Engineer: The target is a DUF86 domain-containing protein from Geobacteraceae: MSSERDIRDYLVDMNDALQSIREFTQDMSYDEFCNDKKTIYAVTRAFEILGEAAKHVDEGTRCRYPGVPWRMIAGMRDKLIHEYFGIALDIVWSSVQEDLPELQRDLEPVLEELVKNYA

The starting design is a 94-residue minibinder: SISKRKAAFVAMSKQMLKKAKAVKGFPHLKENFLFLIYRSLKHVKEEIKENIAHPTGVDAGDPAILAQLIVEIEELAPKVKAELEKTKAEIAAR

Here is the predicted structure of the unmutated complex.
Amino acid sequence: MSSERDIRDYLVDMNDALQSIREFTQDMSYDEFCNDKKTIYAVTRAFEILGEAAKHVDEGTRCRYPGVPWRMIAGMRDKLIHEYFGIALDIVWSSVQEDLPELQRDLEPVLEELVKNYA
Amino acid sequence: SISKRKAAFVAMSKQMLKKAKAVKGFPHLKENFLFLIYRSLKHVKEEIKENIAHPTGVDAGDPAILAQLIVEIEELAPKVKAELEKTKAEIAAR
Repeated sequence: MSSERDIRDYLVDMNDALQSIREFTQDMSYDEFCNDKKTIYAVTRAFEILGEAAKHVDEGTRCRYPGVPWRMIAGMRDKLIHEYFGIALDIVWSSVQEDLPELQRDLEPVLEELVKNYA
Repeated sequence: SISKRKAAFVAMSKQMLKKAKAVKGFPHLKENFLFLIYRSLKHVKEEIKENIAHPTGVDAGDPAILAQLIVEIEELAPKVKAELEKTKAEIAAR
């Protein structure tokens, strides 16, 4: 197995992380989320995976799809590693509920071009 | 050294503010990102102050460099806070 990963693998990782976050939270209220430490850890880890994968997406792809905030997403991973216990749960929750669906939709054309159509 | 690590942290935080300001859309993710930057700056400032006041251990750092980093954090944090408040206002207007 190659030690260098294909950009397609990183794009799949991004989509999988987004989908996991949405699935982990889809049937809970904010109050339930705040009281579910296991889900908080899983969501936080999935955000880290999303950010790490985004760091590996090449500049060419980023320039072709500027609607995806590649650099901000990658930067969130760097802060999460150092500041895990300082996460504001209400802001994380609103990110998941309000922005992630749009982010996943904006990632779809990238997946179509580079992953799904390469088969 | 602690001085080098904290200097790198402050430089990274400046770049992250620029990245956040460039983003169009995704205001809740932007709020999350800006909050993380702001809180981390406040935390690191307190760590530096504690290190200056109680220089213990083998890696106490250079007091002059650490003092300058406090000045830089005090300049940067209000800019991050201003962008965070702007983002919150954009969310509230929706």

How does it sit?

Analyst: All the structures and outcomes here are computed rather than measured, so real binding may differ. The binder's first helix lies along target R71, G75 and K79. In the following loop, binder F26 rests against target P69, D99, E102 and L103. The second helix opens with H28 and L29, which make backbone hydrogen bonds to target D99, then runs past target M76 and I91 toward the loop around G86.

Engineer: What does F to Y at binder position 35 do?

Analyst: It is computed to be neutral, so the start remains the incumbent, the best design so far. Either ring lies against target A88 and I91, and the added hydroxyl finds no partner.

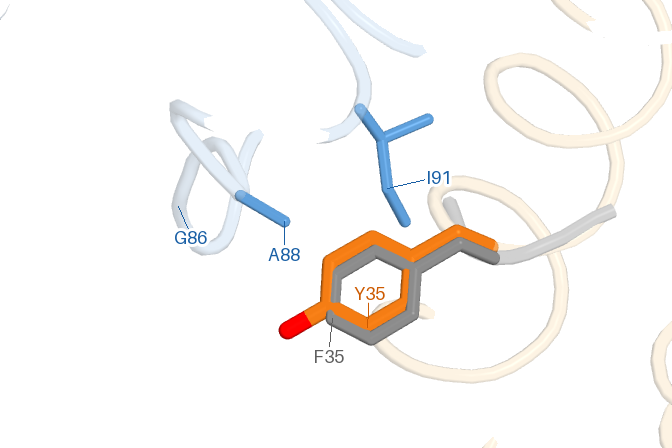
F to Y at position 35 beside target A88 and I91, with the old side chain gray, the new one orange and target residues blue. These views use one predicted model apiece and draw its polar contacts as dashes; the text follows the consensus of the predictions, so the two can differ.

Engineer: And F to K at position 26 with H to Q at position 28?

Analyst: That is a large predicted loss. The variant has no reliable placement, so its contacts are unknown. Taking the binder's rings away from target P69 and L103 or from S94 and S95 could be responsible, but the pair doesn't separate them.

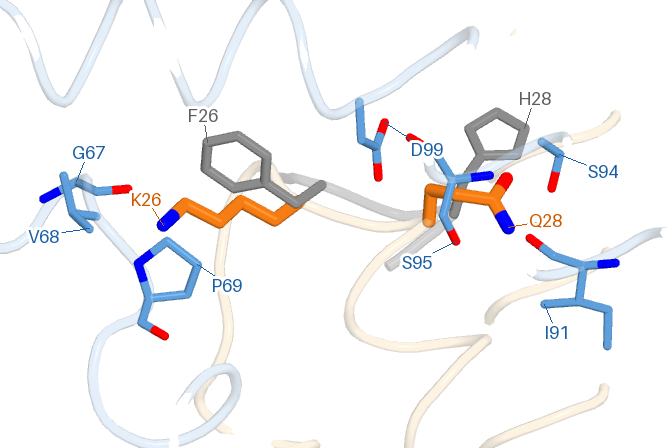
F to K at position 26 and H to Q at position 28, overlaid on the earlier pose near target P69, S94, S95 and D99.

Engineer: What about H to R at position 28 alone?

Analyst: The prediction hardly moves. Arginine trades histidine's hydrogen bond to target S94 for a salt bridge with E98. The backbone bonds to target S95 and D99 survive, and may matter more than the side chain's own bonds.

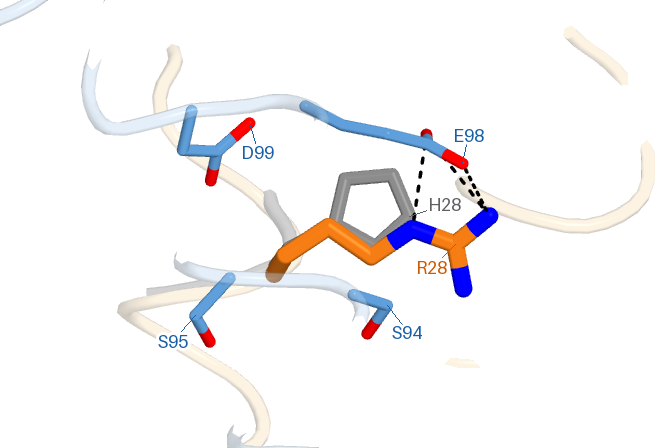
H to R at position 28, with target S94, S95, E98 and D99.

Engineer: And F to V at position 26?

Analyst: It is computed to be strongly unfavorable, with no dependable pose. Short, branched valine probably cannot span the target surface from P69 to L103 as phenylalanine does.

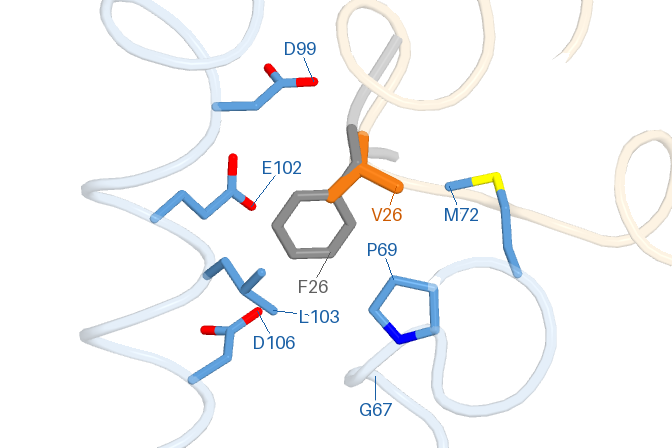
F to V at position 26, overlaid on the earlier pose near target P69, D99, E102 and L103.

Engineer: How does F to E at position 35 fare?

Analyst: It gives a predicted loss, and the binder's placement becomes uncertain. A charge replaces the ring covering target A88 and I91, nonpolar contact that this design may be unable to spare.

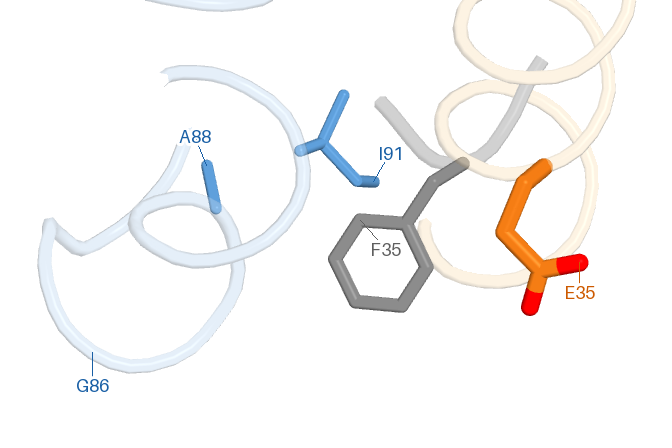
F to E at position 35, near target G86, A88 and I91.

Engineer: What happens with M to H at position 16?

Analyst: A large predicted gain makes this the incumbent. Methionine touches target G75 and K79, whereas histidine touches only K79. Elsewhere, binder F9 now meets target Y84, and binder I37 meets target K79. A polar residue may suit this charged neighborhood better, though the local contacts don't explain the size of the gain.

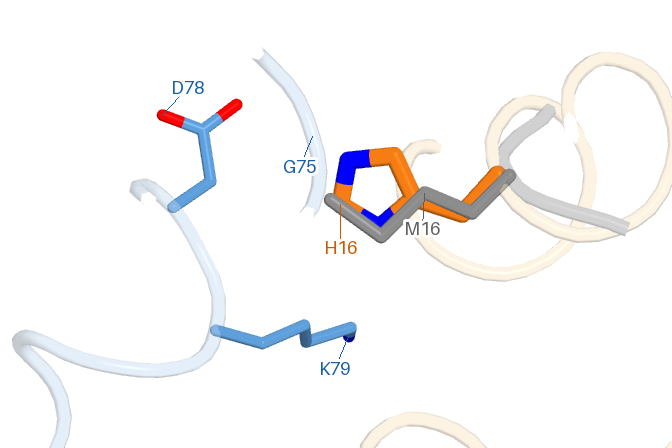
M to H at position 16, beside target G75, D78 and K79.

Engineer: Then F to A at position 26 with V to L at position 44?

Analyst: The pair is computed to be highly unfavorable, and no trustworthy pose emerges. Alanine removes the ring from target P69 and L103, while leucine enlarges a side chain lying against target Y84. The earlier valine swap casts suspicion on position 26, but position 44 may contribute.

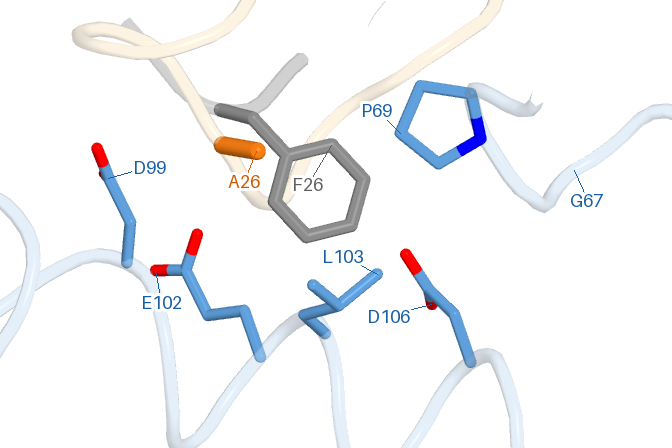
F to A at position 26, with target P69, D99, E102 and L103.

Engineer: What about N to L at position 32?

Analyst: This swap is computed to be favorable and joins H16 in the incumbent. Asparagine touches target M76 and I91; leucine keeps those and reaches F85 and V92. A hydrocarbon side chain likely suits that greasy patch, enough to offset lost contacts with target Y84 and the lost bond from binder H28 to target S94.

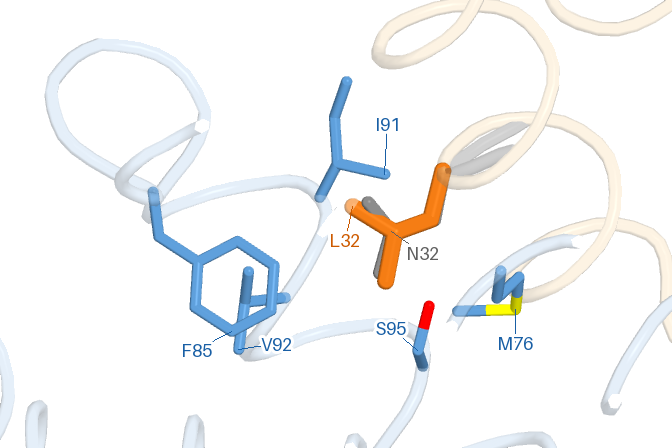
N to L at position 32, among target M76, F85, I91 and V92.

Engineer: And H to P at position 28?

Analyst: That brings a predicted loss. Proline touches the same target residues, but it has no amide hydrogen, and the backbone bond to target D99 disappears. This is the likely cost, and a new salt bridge from binder R94 to target E98 doesn't make up for it.

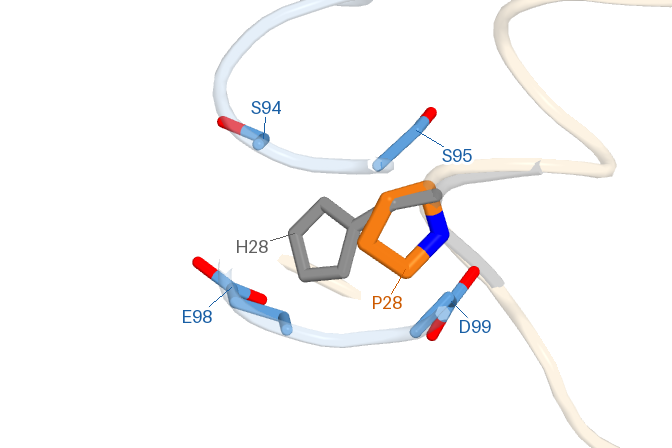
H to P at position 28, beside target S94, S95, E98 and D99.

Engineer: How about M to Q at position 12 with K to D at position 19?

Analyst: Together they yield a predicted gain, and both enter the incumbent. Glutamine keeps methionine's contact with target D78 and adds a hydrogen bond. Aspartate forms a salt bridge with target R71, where lysine puts like charges together. Both look like better chemical matches, though neither can be credited alone, and binder S40 loses its bond to target K79.

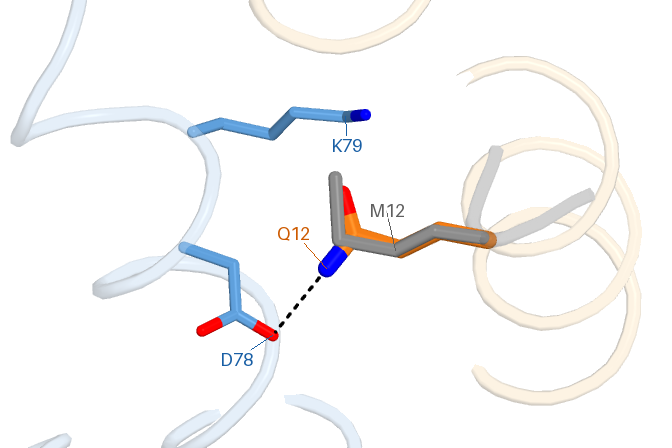
M to Q at position 12, next to target D78 and K79.

Engineer: What do F to R at position 26 and F to D at position 35 do?

Analyst: They are computed to be about neutral, so the incumbent stays. Arginine still lies against target P69, D99 and L103, and adds a hydrogen bond to the G67 backbone and a salt bridge with D106. Aspartate keeps target I91 but gives up I87 and A88. Arginine's long stem and new bonds may substitute for the ring, or the swaps may offset each other.

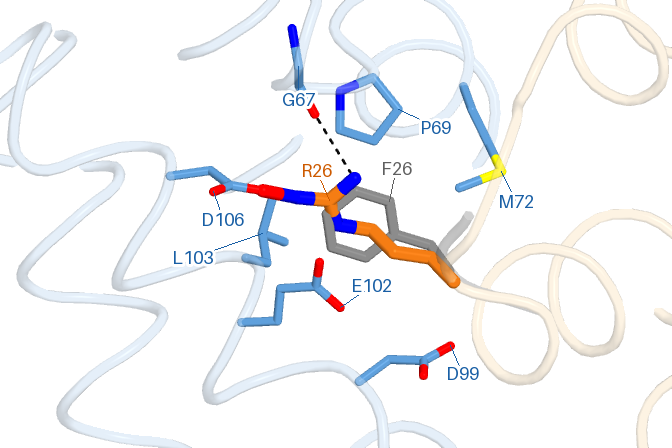
F to R at position 26, with target G67, P69, D99, L103 and D106.

Engineer: And H to Q at position 16?

Analyst: No real change is predicted. Histidine rests against target G75, D78 and K79 and hydrogen-bonds to D78. Glutamine loses the packing but bonds to both D78 and K79, apparently an even trade.

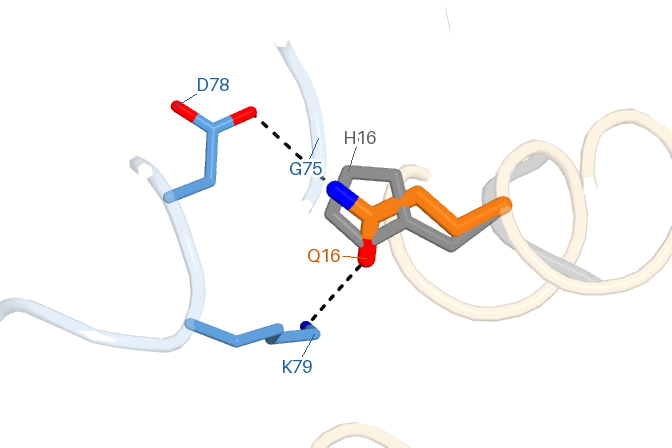
H to Q at position 16, near target G75, D78 and K79.

Engineer: What about E to H at position 31 with L to V at position 36?

Analyst: The variant is predicted to match the incumbent. Binder position 31 touches target I91 either way, and the smaller valine holds target K79 while losing L80. That trimming seems tolerable in this pairing.

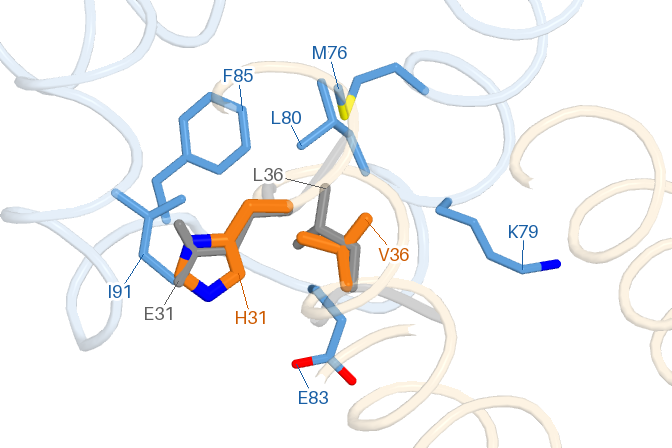
E to H at position 31 and L to V at position 36, with target K79, L80 and I91.

Engineer: How does L to F at position 32 compare?

Analyst: It is computed to be level, and leucine stays. The ring keeps target M76, I91 and V92, exchanging F85 for F47 and L80. The patch appears to accept either hydrophobic residue without rewarding extra bulk.

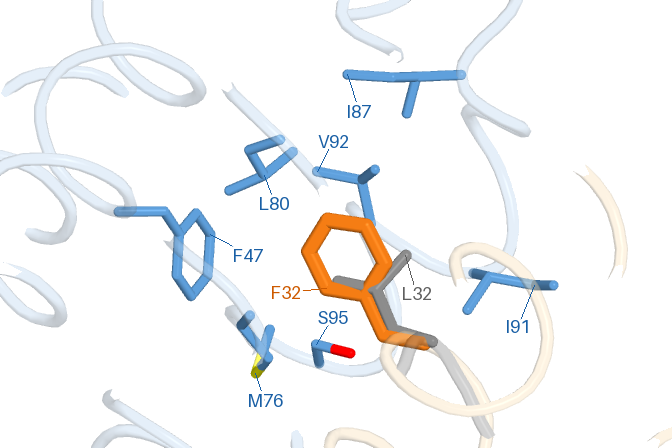
L to F at position 32, among target F47, M76, L80, I91 and V92.

Engineer: And L to N at position 29 with L to E at position 36?

Analyst: This variant is computed to be unfavorable. Asparagine still bonds to target S95 and D99 but loses leucine's contacts with F47, M76 and L100. Glutamate stays beside target K79 and loses L80, and the salt bridge from binder D19 to target R71 also goes. Since valine at 36 sheds the same contact without a predicted cost, position 29 is the likelier cause, though it isn't isolated.

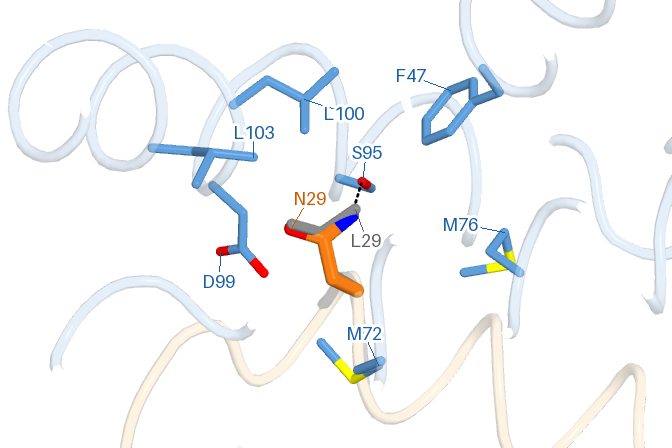
L to N at position 29, with target F47, M76, S95, D99 and L100.

Engineer: What comes of R to N at position 39 with A to K at position 77?

Analyst: Neither a gain nor a loss is predicted. Asparagine gives up arginine's salt bridge with target E83 and its bonds to the Y84 and F85 backbone, while binder position 77 makes no lasting target contact either way. Those polar links may add little, perhaps because water competes for them.

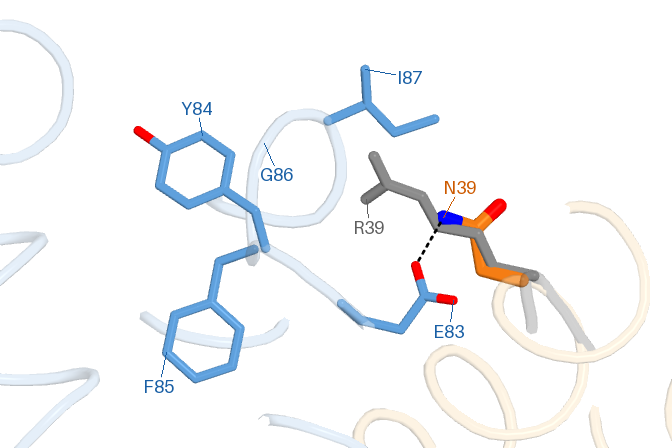
R to N at position 39, near target E83, Y84 and F85.

Engineer: And K to L at position 30?

Analyst: The computed result is a tie. Leucine settles against target M72, which lysine only grazes, but binder V23 loses contact with target P69, possibly cancelling any benefit.

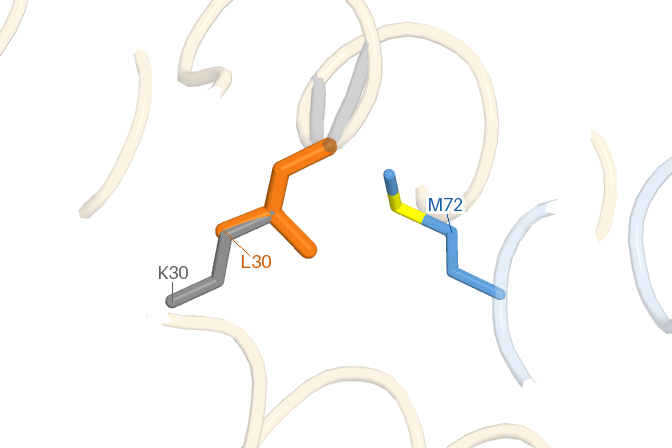
K to L at position 30, beside target M72.

Engineer: What about H to Q at position 16 together with F to T at position 35?

Analyst: That is predicted to make little difference. Glutamine touches and bonds to target K79, giving up histidine's contacts with G75 and D78. Threonine retains only target I91, suggesting that the ring's reach to I87 and A88 is dispensable in this design.

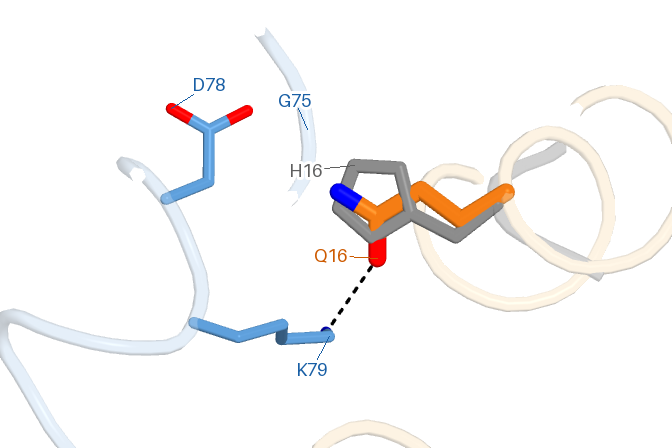
H to Q at position 16, with target G75, D78 and K79.

Engineer: And Q to E at position 15 with F to M at position 35?

Analyst: The pair is computed to be neutral. Glutamine only brushes target R71, and glutamate forms no stable contact despite its complementary charge. Methionine keeps target I91 and lets go of I87 and A88.

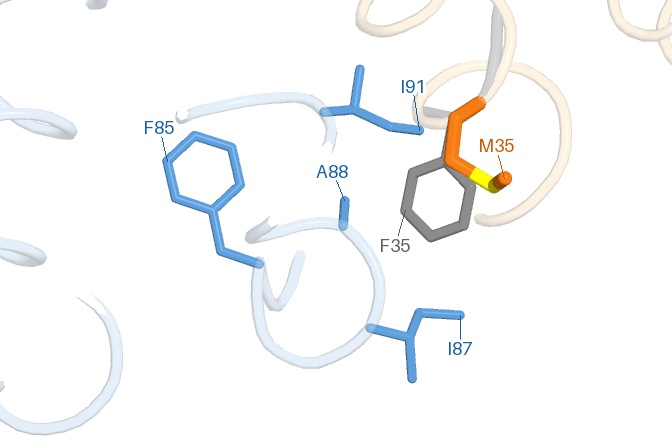
F to M at position 35, near target I87, A88 and I91.

Engineer: Which design comes out best overall?

Analyst: The one carrying M to Q at position 12, M to H at position 16, K to D at position 19 and N to L at position 32. It shows a large predicted gain over the start, with a confidently modelled interface: SISKRKAAFVAQSKQHLKDAKAVKGFPHLKELFLFLIYRSLKHVKEEIKENIAHPTGVDAGDPAILAQLIVEIEELAPKVKAELEKTKAEIAAR

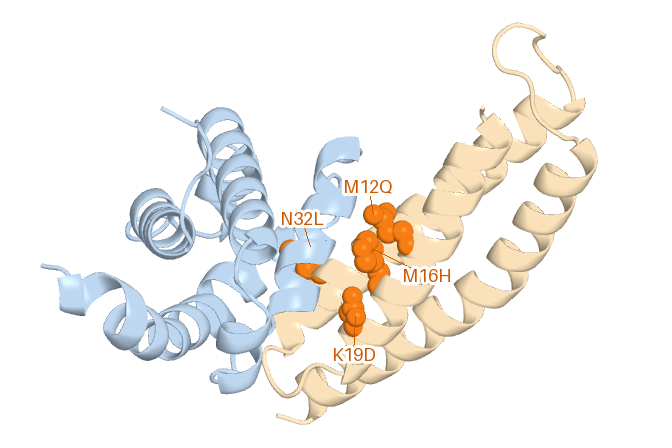
The whole final complex, with the target pale blue, the binder pale orange and side chains that differ from the start as orange spheres.

Engineer: So what does this target want from a binder?

Analyst: The predictions favor a hydrophobic center with matched polar edges. Binder L29 covers target F47, M76 and L100, with binder F33 nearby, and leucine or phenylalanine at 32 fits against target M76, I91 and V92. On the first helix, they favor histidine or glutamine at 16 beside target D78 and K79, and, as a pair, binder Q12 and D19 facing target D78 and R71.

Binder position 26 seems to need reach across target P69 and L103. Phenylalanine supplies it, as does arginine in one paired variant, but length alone may not suffice, since the lysine pair is a large predicted loss. Position 28 accepts histidine or arginine, both preserving the backbone bond to target D99.

The predictions argue against small residues at 26, proline at 28, and making 29 and 36 polar together. Positions 15, 30, 31 and 39 tolerate the swaps tried. So does 35 in the later paired variants, although glutamate there is computed to be unfavorable in the starting design.